# Designing a minibinder against a nuclear transport factor 2 family protein

The surface covered by this binder combined greasy helical side chains, exposed loops and a few charged strand residues. It belonged to a nuclear transport factor 2 family protein from a Rhodospirillales bacterium. Every structure and every effect on binding described here was predicted by computer, not measured.

Target sequence: MQPNSSESAGDRYLAVLENLTANTLDRLDLVTASDVHFRDPFNDVRGRAAVRRVFERMFDDVADLRFRVVHAACSSDQGLALWHFSGRLRHVRNAPIEIDGVAHLCFNSDGAVTSHTDYWDPSGPVYAKVPILGSLVRLAKRRLAVTAER

Starting binder, 92 residues: MSLEEKLKKVAREFSKRDLKNEYDPEKAAKIFIEVLREHFPEKFSEEEFKKMREFAKEKFEEYQSKLSPTFAKIMALIQLLEFFKEVEEEKN

Computed backbone of the complex, before any changes:
């Protein structure tokens, strides 16, 4: 049934992601396989509970979190989505963070996500103008300069 | 080549060495120094590298207390890139 695949499992999953809040993470269970595999530059976890914990920690750290799908192309068994993530790091003086990435999605025959791999450049947050608070450069220069003067 | 390309390479070097799913300030500080030593082998004495590792560990422990592993790693990486940038720009 290819003519209407645009209203596919991928569209449902991405809509769930765009509308997630810290209080609605259980909705991931509606669109993921029990053995779902989530990967990104810093995470490699399997299972709904582990995936939910990754997202839960994300909401704990990031205020005004916004995840937006910029463009997506999904078939019955796979999908690609260009996305934008933004927010502020609560415990680092609300430093802004922005990340652009691509999700590769795989679906089983029931339309549940079996694999979600996020590709994004780990250096991206530097270019998103995250303020450097308590810079190691200033601390190192002060301590090294005192040592050199001896 | 360009500063931007060097920073992207450094970020990948850090990410390849780091642990998935968890954050360890001691290991992050070790990686911080390993990457800096590889790019600036004669810029700092061994004693200076040791002090820099202690500085990094102290800050990275602060991140551990405030952030989940993913974002603690992002902050640690930002510190590496800013330090790298500062050292690289002092060469002119």

Each trial was compared with the baseline, the best design up to that point. All replacements were made in the binder.

## The helices and their connecting loops

Trial 1 combined E4V, K20W, F55Q and I78F. Glu4 had touched target Tyr127, Lys20 had hydrogen-bonded to the backbone of target Asp40 and Pro41, Phe55 had met target Leu139 and Arg143, and Ile78 had rested on target Val130. Computed binding went down sharply. No reliable complex emerged, and no single replacement could be blamed.

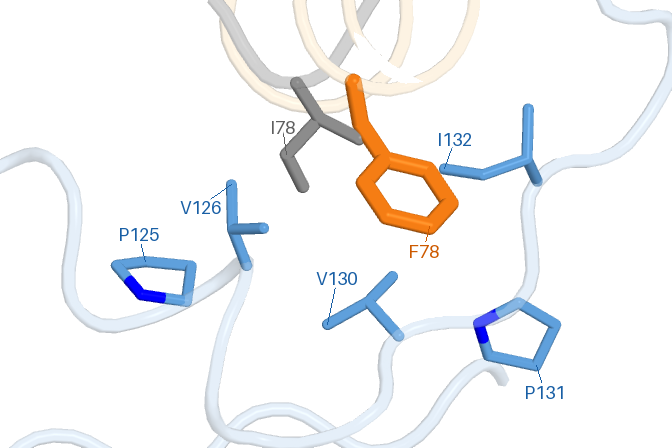
I78F overlaid on the earlier pose near target Val126 and Val130, with the old side chain gray, the new one orange and target residues blue. Only one of the repeated predictions is pictured each time, with dashes for its possible hydrogen bonds; a bond that most other predictions lack is treated as absent in the text.

Trial 2 made L7A, L67I, F71V and L81F. Leu7 had grazed target Ser123 and Tyr127, Leu67 had touched target Val92, and Leu81 had met target Ser123 and Val126. Phe71 had nestled among target Met58, Asp61, Val62, Leu89 and Ile97. Predicted binding was greatly reduced, with no dependable pose. Valine may have underfilled the mostly hydrophobic pocket around the ring, although the other replacements could also have mattered.

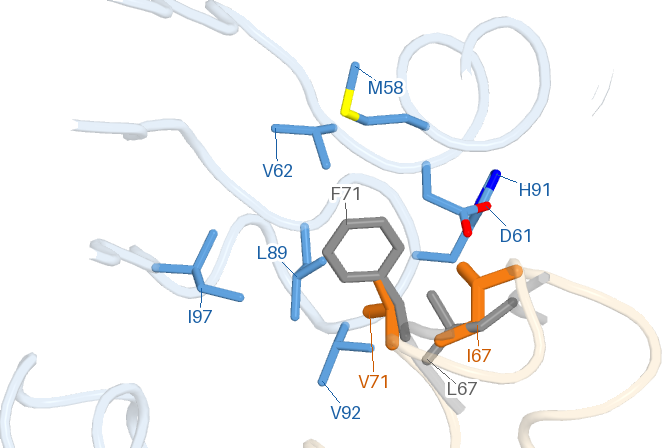
F71V and L67I overlaid on the earlier pose, with target Met58, Leu89, Val92 and Ile97.

Trial 3 brought together N21M, F55A, Y63V and F71N. Asn21 had hydrogen-bonded to the backbone of target Phe42 and Asp44, Tyr63 had no consistent partner, and both phenylalanines sat as before. The set was predicted to impair binding severely, and the binder's placement became uncertain. A polar amide would plausibly suit the Phe71 pocket poorly, but three aromatic rings were removed at once.

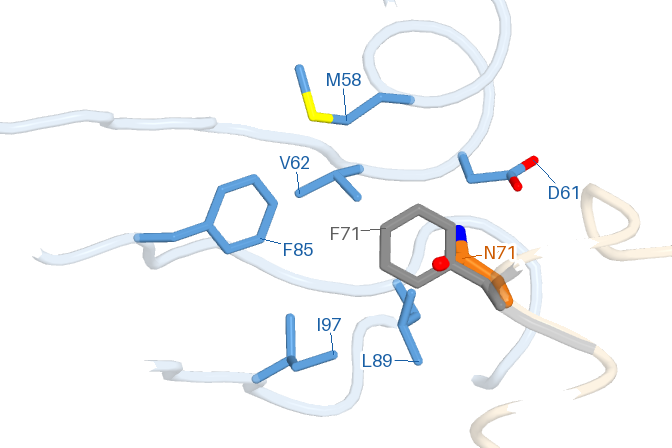
F71N overlaid on the earlier pose among target Met58, Val62, Phe85, Leu89 and Ile97.

Trial 4 tested K8R, E48Y, L67G and K73R. Lys8 had brushed target Asp121, Ser123 and Tyr127, while Glu48, Leu67 and Lys73 had touched target Leu144, Val92 and Phe42, respectively. Computed binding went down, and the pose was too uncertain to interpret. Glycine might have loosened the binder's loop, among other possibilities.

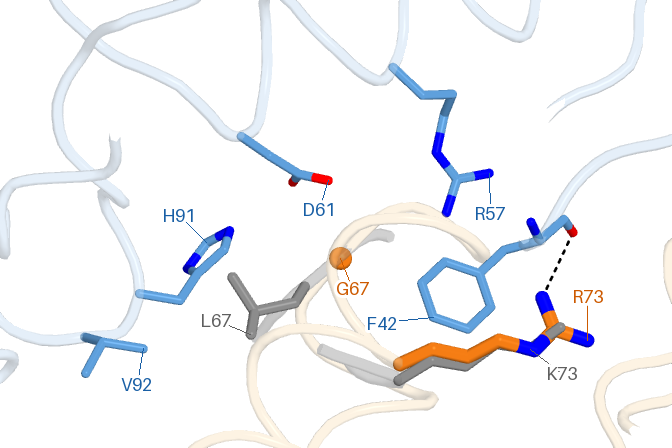
L67G and K73R near target Phe42, His91 and Val92.

## The face along target Phe42 and Val126

Trial 5 made only I78S, in the binder's fourth helix, where isoleucine had leaned on target Val130. Predicted binding was greatly improved, and this became the baseline. Ser78 lay against target Val126, while binder Ile74 lost contact with target Ile97 and Pro125. The smaller side chain probably let the helix settle differently against the target.

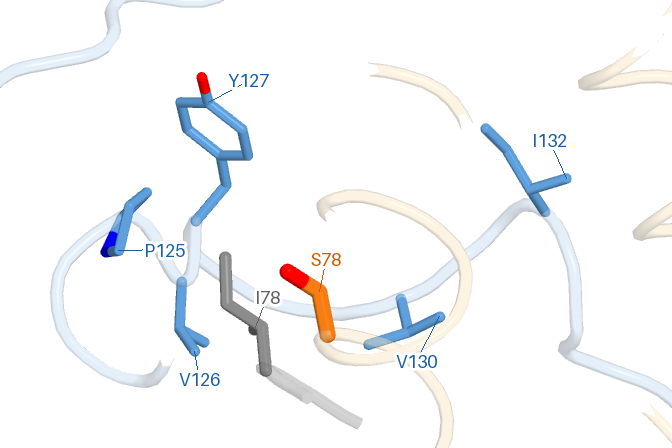
I78S beside target Val126, Tyr127 and Val130.

In trial 6, S15A changed a first-helix serine that had only skimmed target Phe42 and Pro122. Computed binding went up, so the replacement was carried forward. Ala15 fitted against both rings, although binder Leu81 left target Ser123. Alanine favors helices, and its methyl group likely suited this nonpolar spot better than a hydroxyl.

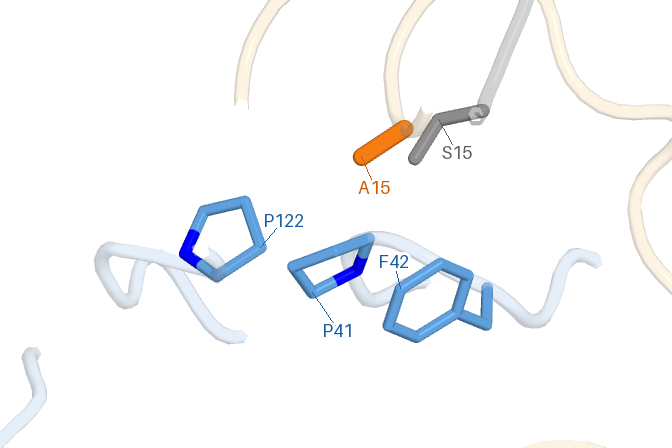
S15A beside target Pro41, Phe42 and Pro122.

Trial 7 combined E48R, L77R, S78G and K85R. Glu48 had lightly touched target residues 146 to 149, and Lys85 had grazed target Tyr127. Leu77 and Ser78 both lay against target Val126, with the serine now also hydrogen-bonding to its backbone. Predicted binding was much reduced, leaving no trustworthy pose. Placing a charge beside that valine while removing the serine hydroxyl may have contributed.

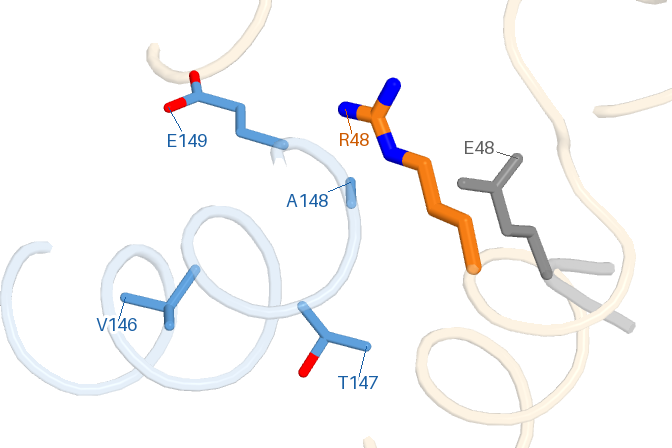
E48R near target Val146, Thr147, Ala148 and Glu149.

Trial 8, K73D, reversed the charge of a fourth-helix residue resting on target Phe42. This was predicted to impair binding. Asp73 still reached the ring, but binder Asn21 shifted from target Asp44 to Asn43, and binder Glu86 lost target Val137. Lysine's long methylene chain presumably covered an aromatic surface better than a short carboxylate did.

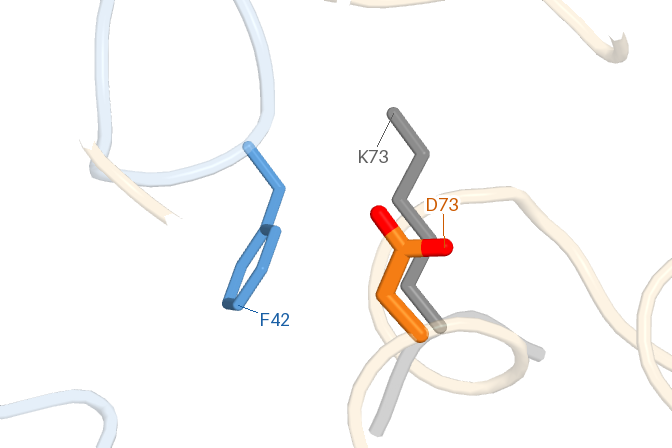
K73D next to target Phe42.

## The binder's loops and neighboring helices

Trial 9 introduced F44N at a loop position that by then had no regular target contact. Predicted binding was reduced. Asn44 found no partner either, while binder Leu19 gained contact with target Phe42, Asn43 and Asp44, and binder Lys20 lost its hold on target Pro41, Phe42 and Asn43. The phenylalanine may have supported the binder's own fold.

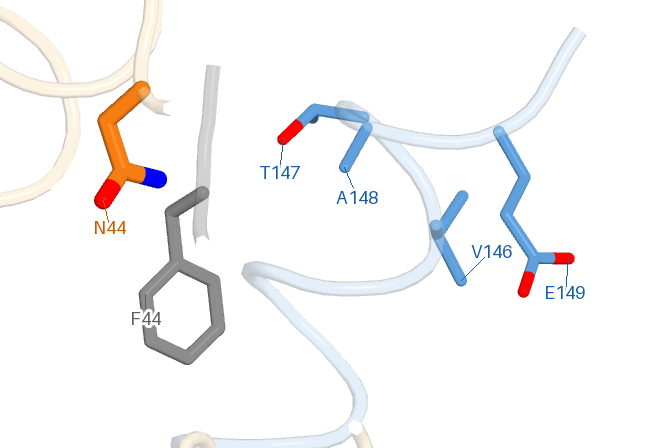
F44N with target Val146, Thr147, Ala148 and Glu149.

Trial 10 made L19I, E48D, Q64M and M75A. Leu19 and Gln64 had no lasting target partners, Glu48 had skimmed target residues 146 to 149, and Met75 had touched target Leu89 and Val92. Together they were predicted to improve binding, and all four entered the baseline.

Ile19 lay along target Phe42, Asn43 and Asp44, as binder Lys20 gave up contacts there. Asp48 and Met64 made no consistent target contact, and Ala75 only brushed target Val92. Binder Glu22 gained a salt bridge to target Arg57, which binder Pro69 also touched. Better seating of the loops could explain the gain, but no replacement could be credited alone.

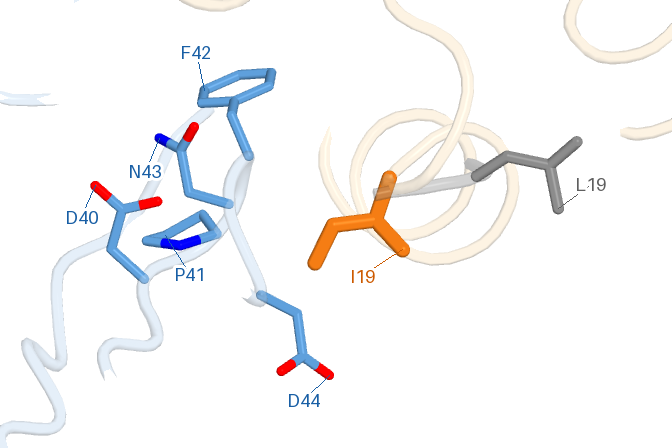
L19I alongside target Phe42, Asn43 and Asp44.

Trial 11 tested K8E, S68G, I74L and K91E. Lys8 had touched target Ser123 and Tyr127, and Ser68 had met target Arg57 and hydrogen-bonded to target Asp61. Ile74 had contacted target Phe42, Pro125 and Val126, whereas Lys91 had no regular partner. Computed binding fell steeply.

Glu8 kept its neighbors, and Leu74 traded target Val126 for Trp120 and Pro122. Gly68 retained only the backbone hydrogen bond to target Asp61, and binder Glu22 and Pro69 both lost target Arg57. Disruption of that polar network was a plausible cause, though it was not isolated.

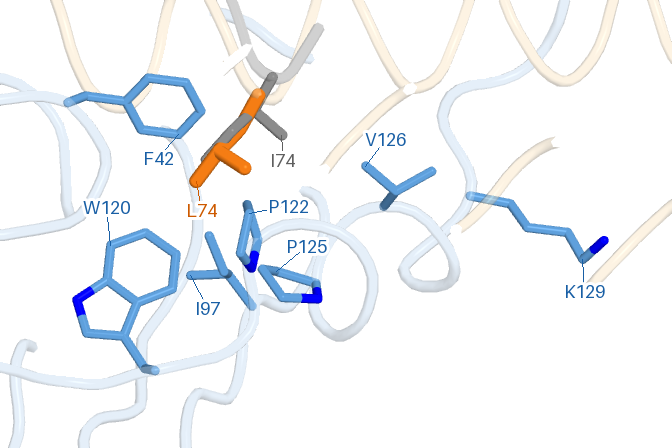
I74L among target Phe42, Trp120, Pro122, Pro125 and Val126.

## The rim of the interface

Trial 12, Q79Y, replaced a fourth-helix glutamine lying against target Leu133. Predicted binding was reduced. Tyr79 hydrogen-bonded to the backbone of target Leu136 and touched target Val137, and the binder's last residues gained contacts with the target's tail. These additions did not explain the decline.

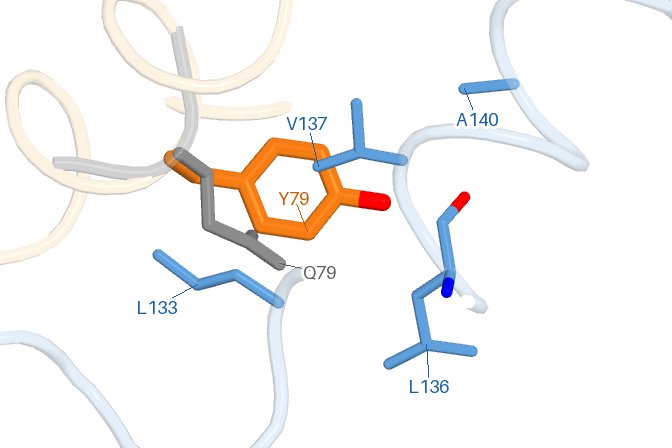
Q79Y near target Leu133, Leu136 and Val137.

Trial 13 made I19M in the loop that lay along target Phe42, Asn43 and Asp44. Computed binding went down. Met19 held none of those contacts, and binder Pro69 lost target Arg57. Compact, branched isoleucine probably steadied this loop better than flexible methionine.

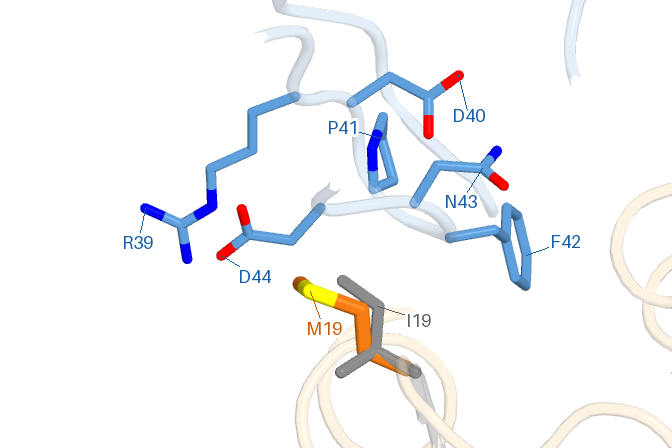
I19M beside target Phe42, Asn43 and Asp44.

In trial 14, Y63R replaced a third-helix ring that now rested on target Val92. The change was predicted to impair binding heavily. Arg63 merely grazed target His91 and Val92, and binder Ile19 lost its target contacts too. A flexible, charged side chain was likely a poor cover for valine, and the distant loss suggested a wider shift.

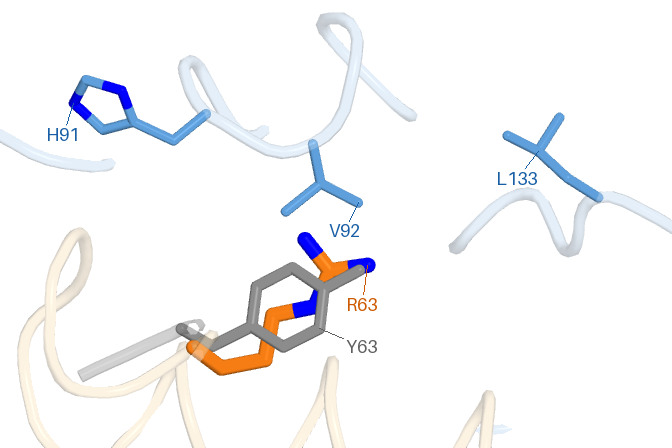
Y63R near target His91 and Val92.

Trial 15, S78I, restored the original residue where serine had touched target Val126 and hydrogen-bonded to its backbone. Predicted binding was reduced. Ile78 kept the contact but could not supply the hydrogen bond. Together with trial 5, this suggested that the site favored a small hydroxyl-bearing residue over hydrophobic bulk.

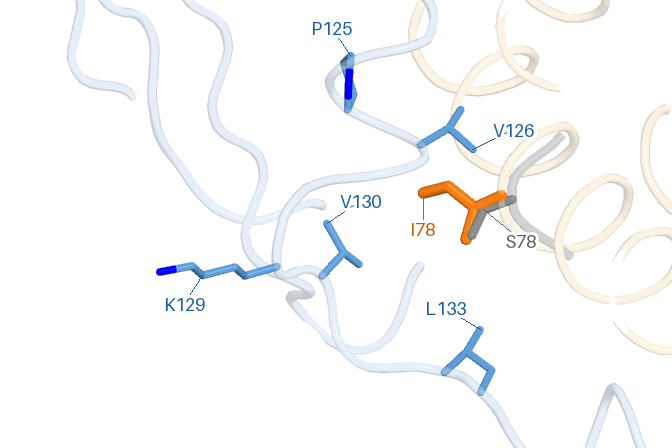
S78I beside target Val126, Val130 and Leu133.

Trial 16 made Y23D in a loop where tyrosine had only lightly touched target Arg57. Computed binding dropped sharply. Asp23 formed no lasting target contact, despite the nearby positive charge. The contacts did not account for so large a loss, though the ring may have braced the loop carrying binder Ile19 and Glu22.

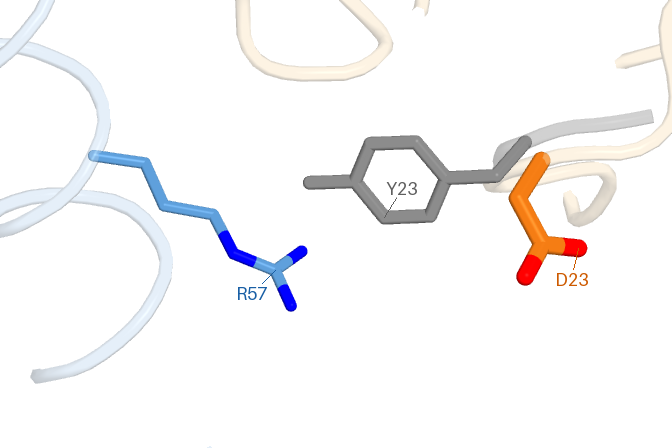
Y23D near target Arg57.

## The whole interface

The best design came from trial 10 and carried S15A, L19I, E48D, Q64M, M75A and I78S. Its predicted binding was far better than that of the starting binder, and its interface was modelled with confidence.

Final sequence: MSLEEKLKKVAREFAKRDIKNEYDPEKAAKIFIEVLREHFPEKFSEEDFKKMREFAKEKFEEYMSKLSPTFAKIAALSQLLEFFKEVEEEKN

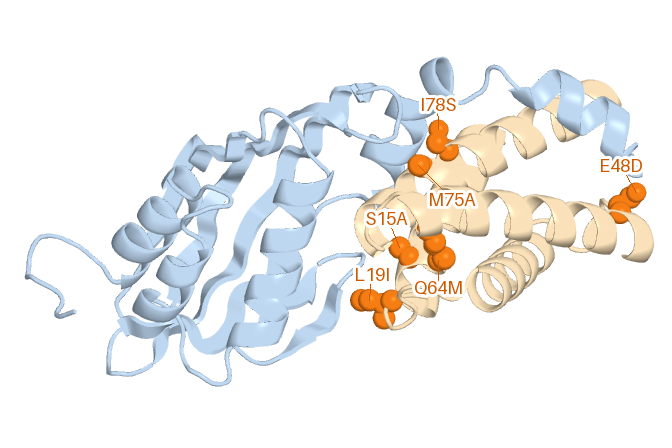
The final complex, with the target pale blue, the binder pale orange and side chains that differ from the start shown as orange spheres.

The predictions favored small side chains at two close approaches: binder Ser78 hydrogen-bonding to the backbone of target Val126, and binder Ala15 against target Phe42 and Pro122. Around target Phe42, they also preferred isoleucine to methionine at binder position 19 and lysine to aspartate at 73. Binder Tyr63 suited target Val92, and Phe71 filled the pocket lined by target Met58, Val62, Leu89 and Ile97, although it was never tested alone.

Polar contacts completed the modelled interface. Binder Arg12 paired with target Asp121, Glu22 with target Arg57, Ser68 with target Asp61, and Glu86 and Glu90 with target Lys141, though their individual worth remained unknown. The predictions argued against hydrophobic bulk at binder position 78, tyrosine at 79, and polar or charged substitutes for binder Tyr23, Phe44 and Tyr63, even where those rings had little contact with the target.